Client: How does a minibinder grip a surface that mixes greasy strands with polar and acidic side chains? My target is a DUF1934 domain-containing protein from Falseniella ignava.

Target: MKRQSVEVKVKQLIRYSHCDEWEVEELSCEGIYTELKSYRKIEYQDAMQRNVSLKWANDAQIDHLEIRMPEYTLQFKHQLTTQTPYMTPQGLWLLDVHTNQLAYQASSDYVSLDIAYQLSVPQGPLGEYQFQLQFNH

Starting binder: MEIKPKRFSSFNIPGVPETVLILEFENGEYLILIYRPNKEKGKFYYSKDENVKEKDIEEGIKILKELIKQ

Structure prediction before any mutation:
Amino acid sequence: MKRQSVEVKVKQLIRYSHCDEWEVEELSCEGIYTELKSYRKIEYQDAMQRNVSLKWANDAQIDHLEIRMPEYTLQFKHQLTTQTPYMTPQGLWLLDVHTNQLAYQASSDYVSLDIAYQLSVPQGPLGEYQFQLQFNH
Amino acid sequence: MEIKPKRFSSFNIPGVPETVLILEFENGEYLILIYRPNKEKGKFYYSKDENVKEKDIEEGIKILKELIKQ
Repeated sequence: MKRQSVEVKVKQLIRYSHCDEWEVEELSCEGIYTELKSYRKIEYQDAMQRNVSLKWANDAQIDHLEIRMPEYTLQFKHQLTTQTPYMTPQGLWLLDVHTNQLAYQASSDYVSLDIAYQLSVPQGPLGEYQFQLQFNH
Repeated sequence: MEIKPKRFSSFNIPGVPETVLILEFENGEYLILIYRPNKEKGKFYYSKDENVKEKDIEEGIKILKELIKQ
């Protein structure tokens, strides 16, 4: 079992379905990295101080990644669509999460994750997203 | 014929500080509103069906602003 504090760099690019421009968000913060036989996990707080947890299999290649938030969990499966139920005060929403690309690079002291995906609701698409996370350990 | 809102839903998208409001009108058309806070000022984005008018967008923005205050 390995568990240590690391500096996490996160970059997100968002293009809403009715816009031509990409919005960019960047964050550098302290996170907790956990490495076990079966999986790896990185935990940090986003810019709104919400707890974010990424979890993936401890393998050289991955085809699935989970991002857990307090309200729901996103499942990313390379080139597949998953559904995430999200309960709001106004009722249950179903988010379709389509993963265009799931890229993973890891060495003995470095992790890089790149997720390109699209979100939609039954009423229509919300946008295109790129999530990039890196840290040294 | 007047477009009357039938329902709405709101949520925050993970990893992005935003709020989404979806208004479904009685005629089956939609208005999707997105609020993005940023360092200087928040921005509103929208996507709408053909018969949704600017006054409907303005009313939807008022609703979204009240939800953000809660």

Consultant: It must cover nonpolar surface while finding partners for any polar groups it buries. All structures here, and all gains, losses or ties in binding, are computed rather than measured. Each candidate is compared with the parent sequence, the best design so far.

Client: What does K43Y do to binding?

Consultant: Predicted binding weakens. Binder K43 forms a salt bridge with target E23, which neutral tyrosine cannot replace. The candidate has no reliable bound structure.

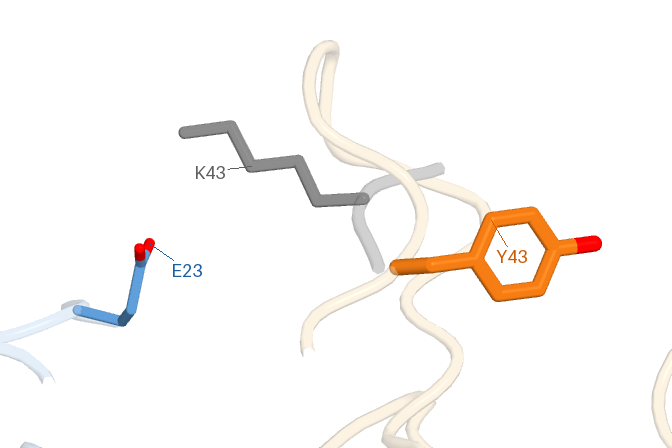
K43Y beside target E23, with the old side chain gray, the new one orange and target residues blue. Each close-up shows one of several predicted models, with close polar atoms joined by dashes; the discussion ignores those that don't recur across predictions.

Client: How would you categorise E18I/K43R?

Consultant: Affinity-reducing, as modelled. Binder E18 hydrogen-bonds to target Y16, which isoleucine's side chain cannot do, while arginine preserves the charge at 43. The binding arrangement is uncertain, and neither replacement can be singled out.

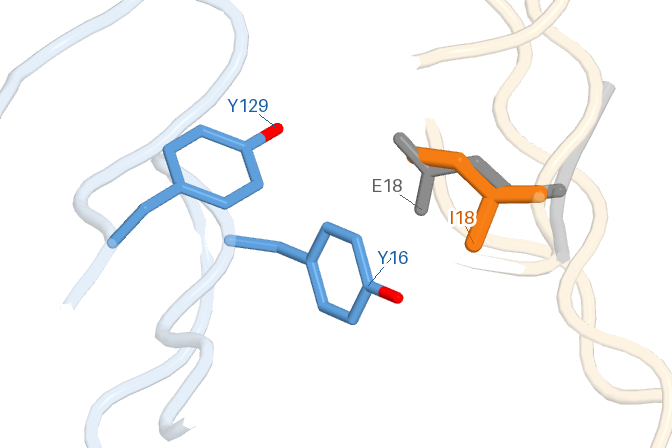
E18I with target Y16 and Y129.

Client: Weaker or stronger with P14A/R36Q?

Consultant: Weaker, by prediction. In the parent sequence, loop residue P14 rests against target M69, Y72 and L74, and R36 pairs with target E25. Losing nonpolar bulk and charge could both hurt, though no dependable complex emerges.

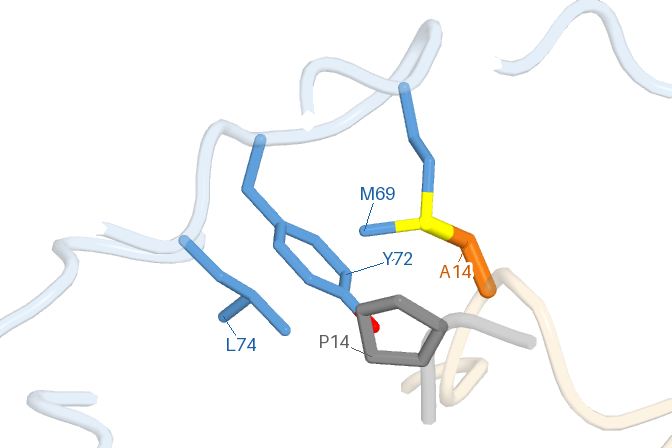
P14A with target M69, Y72 and L74.

Client: What follows from F8L/I22Y?

Consultant: Much weaker predicted binding. Binder F8 contacts target Q90, and binder I22 meets target W93, V121 and Q123. Tyrosine might crowd that patch, but the candidate's placement is too uncertain to tell.

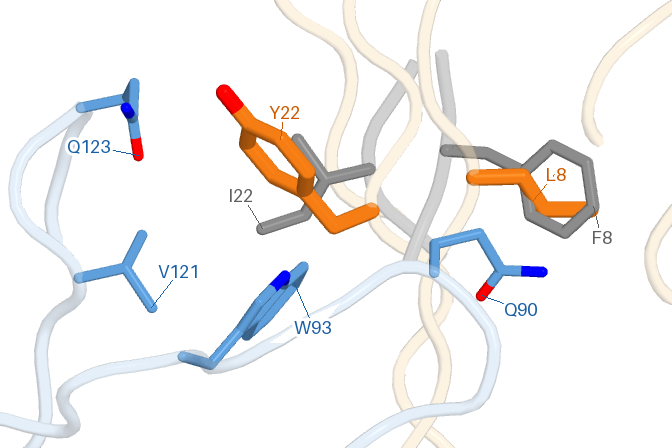
F8L/I22Y with target Q90, W93, V121 and Q123.

Client: Which category fits P14L/S47R?

Consultant: Strongly affinity-enhancing in the prediction, so this becomes the parent sequence. Binder L14 keeps contact with target M69 and L74, reaches I67 and F131, and makes backbone hydrogen bonds to Q12 and Y72. Where binder S47 only grazes target H18, arginine lies against target S17 and P125 and bonds to the Q123 backbone. Fuller hydrophobic packing and longer reach may both contribute.

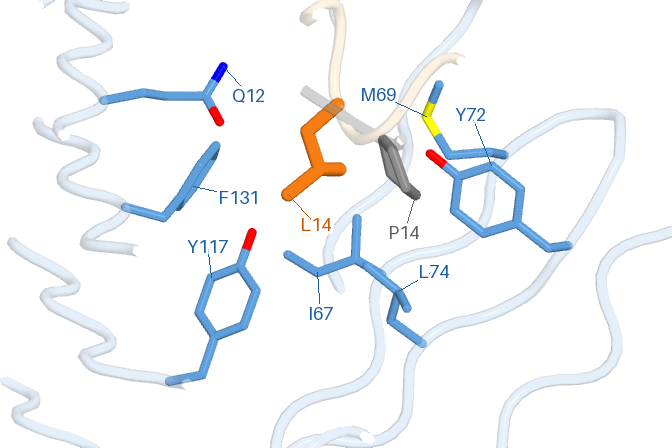
P14L with target I67, M69, L74, F131 and neighbours.

Client: Is the binder weaker or stronger with S10E?

Consultant: Stronger, as computed, and the replacement is kept. Either residue only skims target Y86, T88 and Q90, so direct contacts don't explain it. Along the same first strand, binder S9 and N12 gain hydrogen bonds to target W93 and D46, respectively.

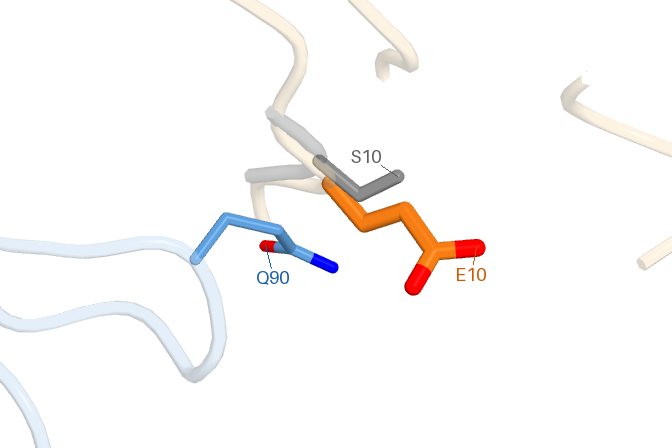
S10E with target Q90.

Client: How does L14F affect binding?

Consultant: It is predicted to weaken. Phenylalanine still meets target I67, M69, L74 and F131, but the backbone bond to target Y72 disappears. The larger ring may shift the binder's loop.

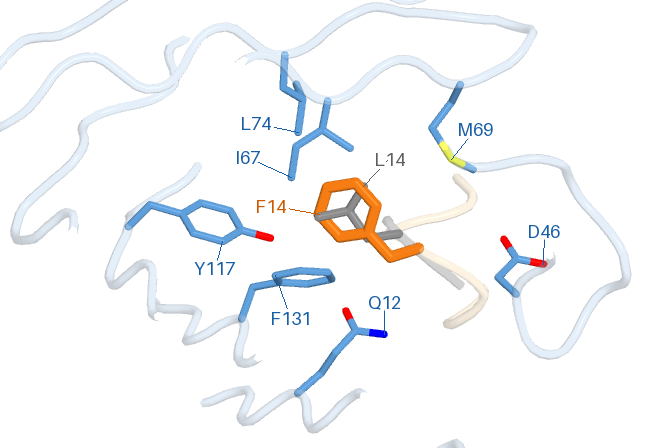
L14F with target I67, M69, L74, F131 and neighbours.

Client: How would you class Y30K?

Consultant: Affinity-reducing, by prediction. Both residues touch target Q123 from the third strand, but binder R47 loses its bond to that residue's backbone. The ring may help hold this corner in place.

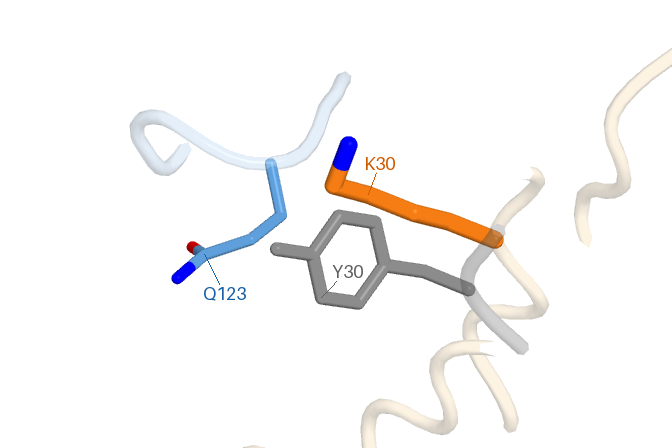
Y30K with target Q123.

Client: Weaker or stronger with K6S/Y46G?

Consultant: Weaker, as modelled. Binder Y46 lies against target H18 and bonds to it through the backbone; glycine loses both interactions and may loosen the fourth strand. Binder position 6 hardly engages either way, though its role isn't isolated.

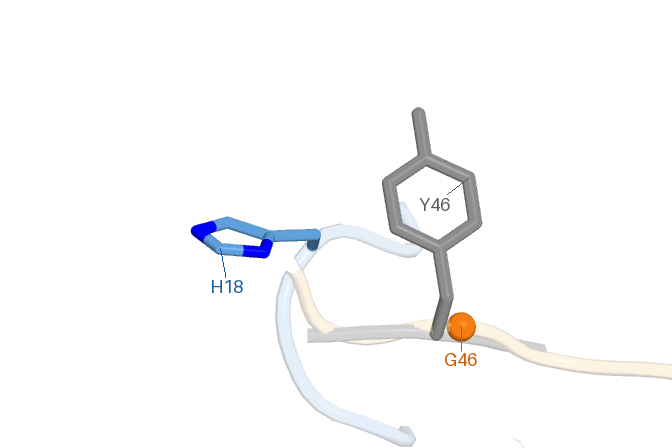
Y46G with target H18.

Client: What is the consequence of L14E/F44Y?

Consultant: Predicted binding falls sharply, with no trustworthy complex. Binder F44 only brushes target H18, whereas binder L14 sits among hydrophobic side chains. Burying a charge there is the likelier problem.

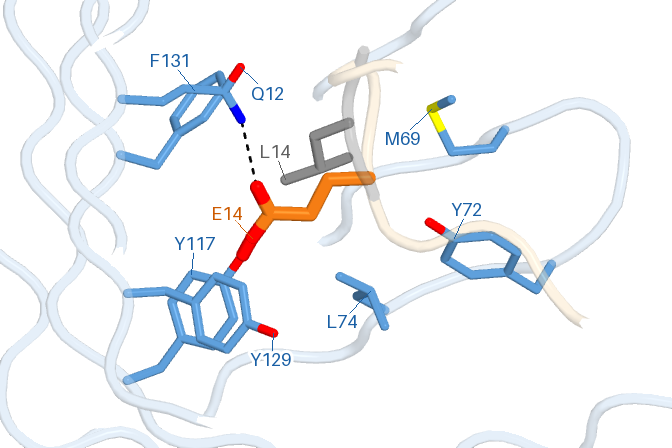
L14E with target M69, Y72, L74, F131 and neighbours.

Client: Where does L14E/V20F fall?

Consultant: It is computed to be strongly affinity-reducing, and its placement is unresolved. Binder V20 lightly touches target W93 and L126. Two poor candidates sharing L14E implicate the glutamate, although neither isolates it.

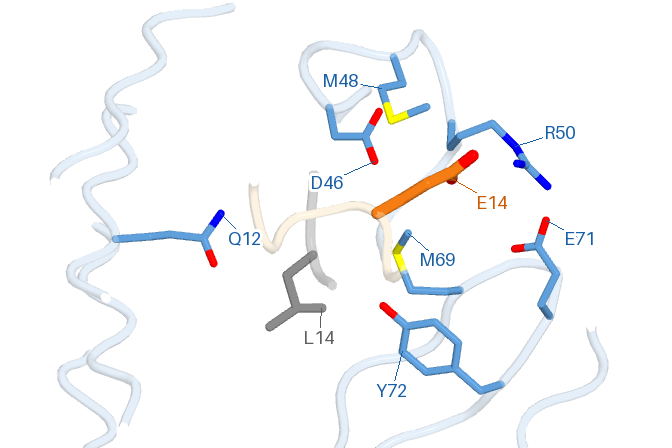
L14E laid onto the earlier design's pose, with target residues including Q12, M69 and Y72.

Client: Is S9T/Y45N weaker or stronger?

Consultant: Far weaker, in the prediction. Binder Y45 spans target Y16, H18, C19 and E23, hydrogen-bonding to E23. The shorter asparagine bonds to target H18 but misses C19 and E23. Threonine at 9 also drops hydrogen bonds to target T88 and W93, so either replacement could matter.

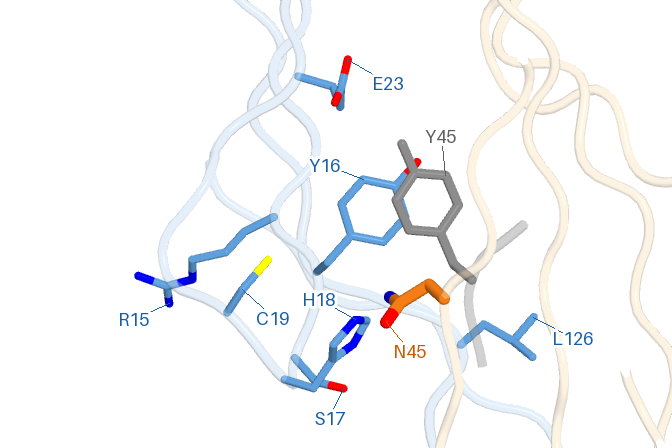
Y45N with target Y16, H18, C19, E23 and neighbours.

Client: What does F8Q/K43Y do?

Consultant: Expected binding becomes much weaker. Binder position 8 stays marginal, but the salt bridge to target E23 goes, as do first-strand hydrogen bonds to target T88, Q90 and L92. K43Y is unfavourable alone, so it probably contributes.

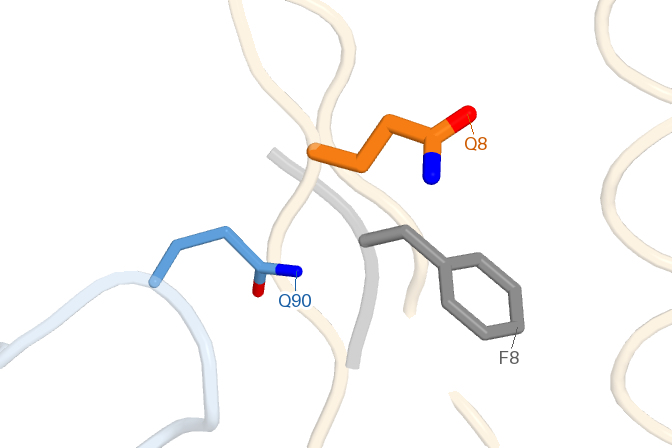
F8Q with target Q90.

Client: How would you categorise N12Y/F44K?

Consultant: Strongly affinity-reducing, as modelled. Tyrosine keeps binder N12's backbone bonds, but trades a hydrogen bond to target D46 and contact with M48 for contact with R50. Lysine at 44 loses a faint touch on target H18. A compact polar residue may suit position 12 better.

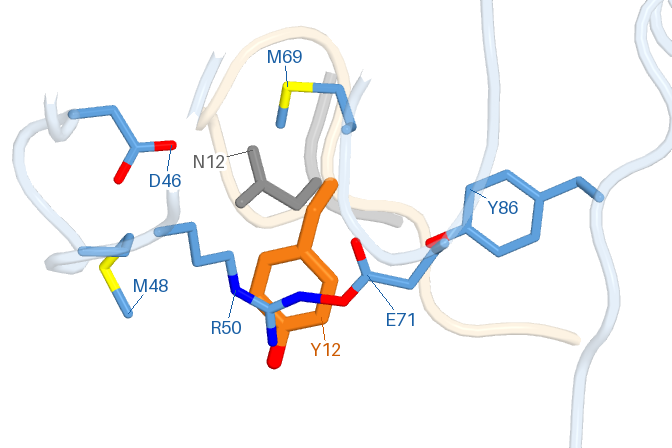
N12Y with target D46, M48, R50 and neighbours.

Client: Weaker or stronger with S9G/F11L?

Consultant: Stronger, by prediction, and both replacements enter the parent sequence. Glycine gives up hydrogen bonds to target T88, Q90 and W93; leucine keeps target Y86 and W93 but loses T88 and L95. Meanwhile, binder F8 and E10 engage target Q90. Smaller side chains may let the strand settle differently, though neither earns separate credit.

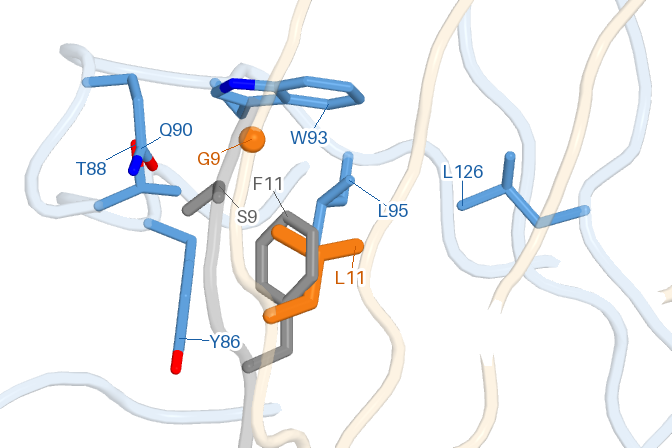
S9G/F11L with target Y86, T88, Q90, W93, L95 and L126.

Client: What effect does V16L/E18Y have?

Consultant: Modelled binding weakens. On the second strand, leucine adds target Q12 and E25 to valine's contact with I14, but tyrosine loses binder E18's hydrogen bonds to target Y16 and Y129. Those bonds may outweigh the added packing.

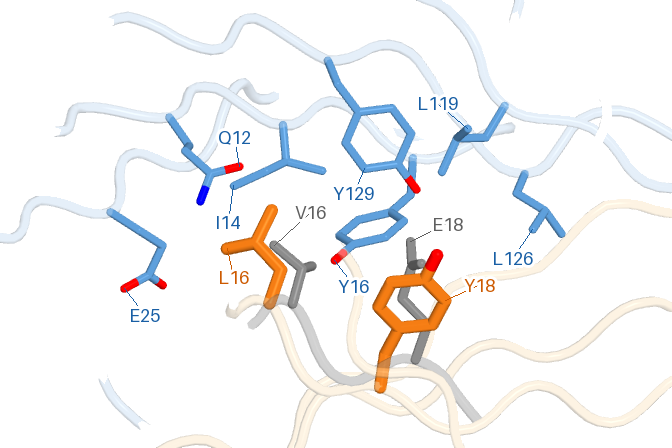
V16L/E18Y with target I14, Y16, Y129 and neighbours.

Client: Which category fits E10T/V52I?

Consultant: Roughly affinity-neutral, as computed, so the parent sequence stays. Threonine reproduces binder E10's packing and hydrogen bonds with target Q90, and binder loop position 52 has no lasting target contact either way.

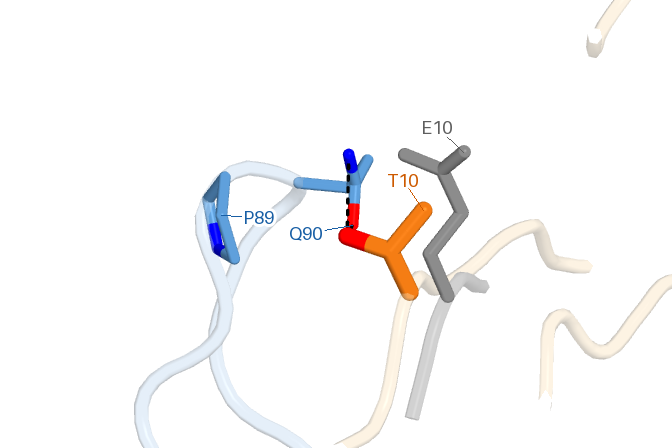
E10T with target P89 and Q90.

Client: Weaker or stronger with I22Y/R36D?

Consultant: Far weaker, in the prediction, with no dependable complex. Binder R36 forms salt bridges with target E23 and E25, which would probably repel aspartate. Binder I22 contacts target W93 and Q123, and tyrosine there again accompanies a large drop, so both replacements are suspect.

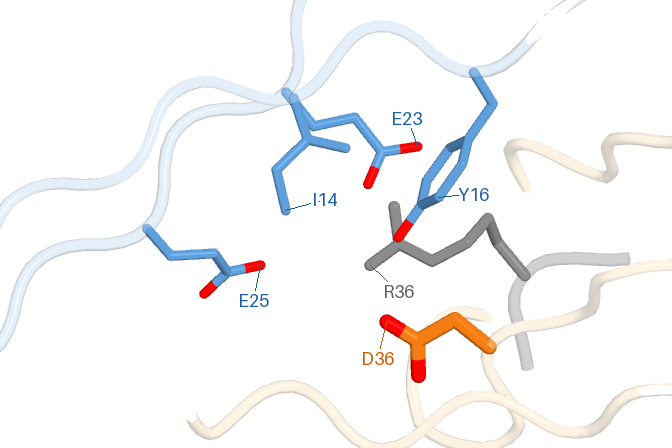
R36D with target I14, Y16, E23 and E25.

Client: Which design is best overall?

Consultant: The one carrying S9G/S10E/F11L/P14L/S47R. It is predicted to bind far better than the start, with a confidently modelled interface.

Final binder: MEIKPKRFGELNILGVPETVLILEFENGEYLILIYRPNKEKGKFYYRKDENVKEKDIEEGIKILKELIKQ

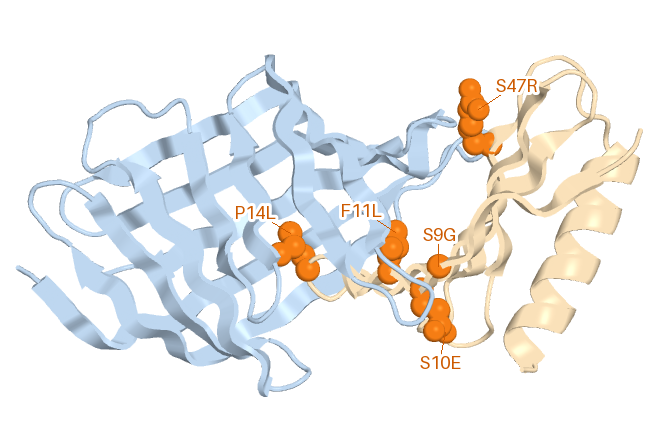
The final complex, with the target pale blue, the binder pale orange and side chains that differ from the start as orange spheres.

Client: What does this target want from a binder?

Consultant: The predictions favour a hydrophobic centre secured by backbone hydrogen bonds from binder positions 12 and 14. Leucine suits 14, against target I67, M69, L74 and F131, while aliphatic side chains at binder 11, 13 and 22 cover the region around target Y86 and W93.

Around that centre, they favour binder N12, glutamate or threonine at 10 for target Q90, and glutamate at 18 for target Y16 and Y129. Positive binder residues R36 and K43 complement the acidic patch of target E23 and E25. Binder Y45 and Y46 cover the target's H18 loop, and binder Y30 and R47 hold the region around target Q123.

They argue against phenylalanine at binder 14, lysine at 30 and tyrosine at 43. Less directly, paired replacements warn against acids at 14 or 36, tyrosine at 12, 18 or 22, and shortening the side chains at 45 or 46.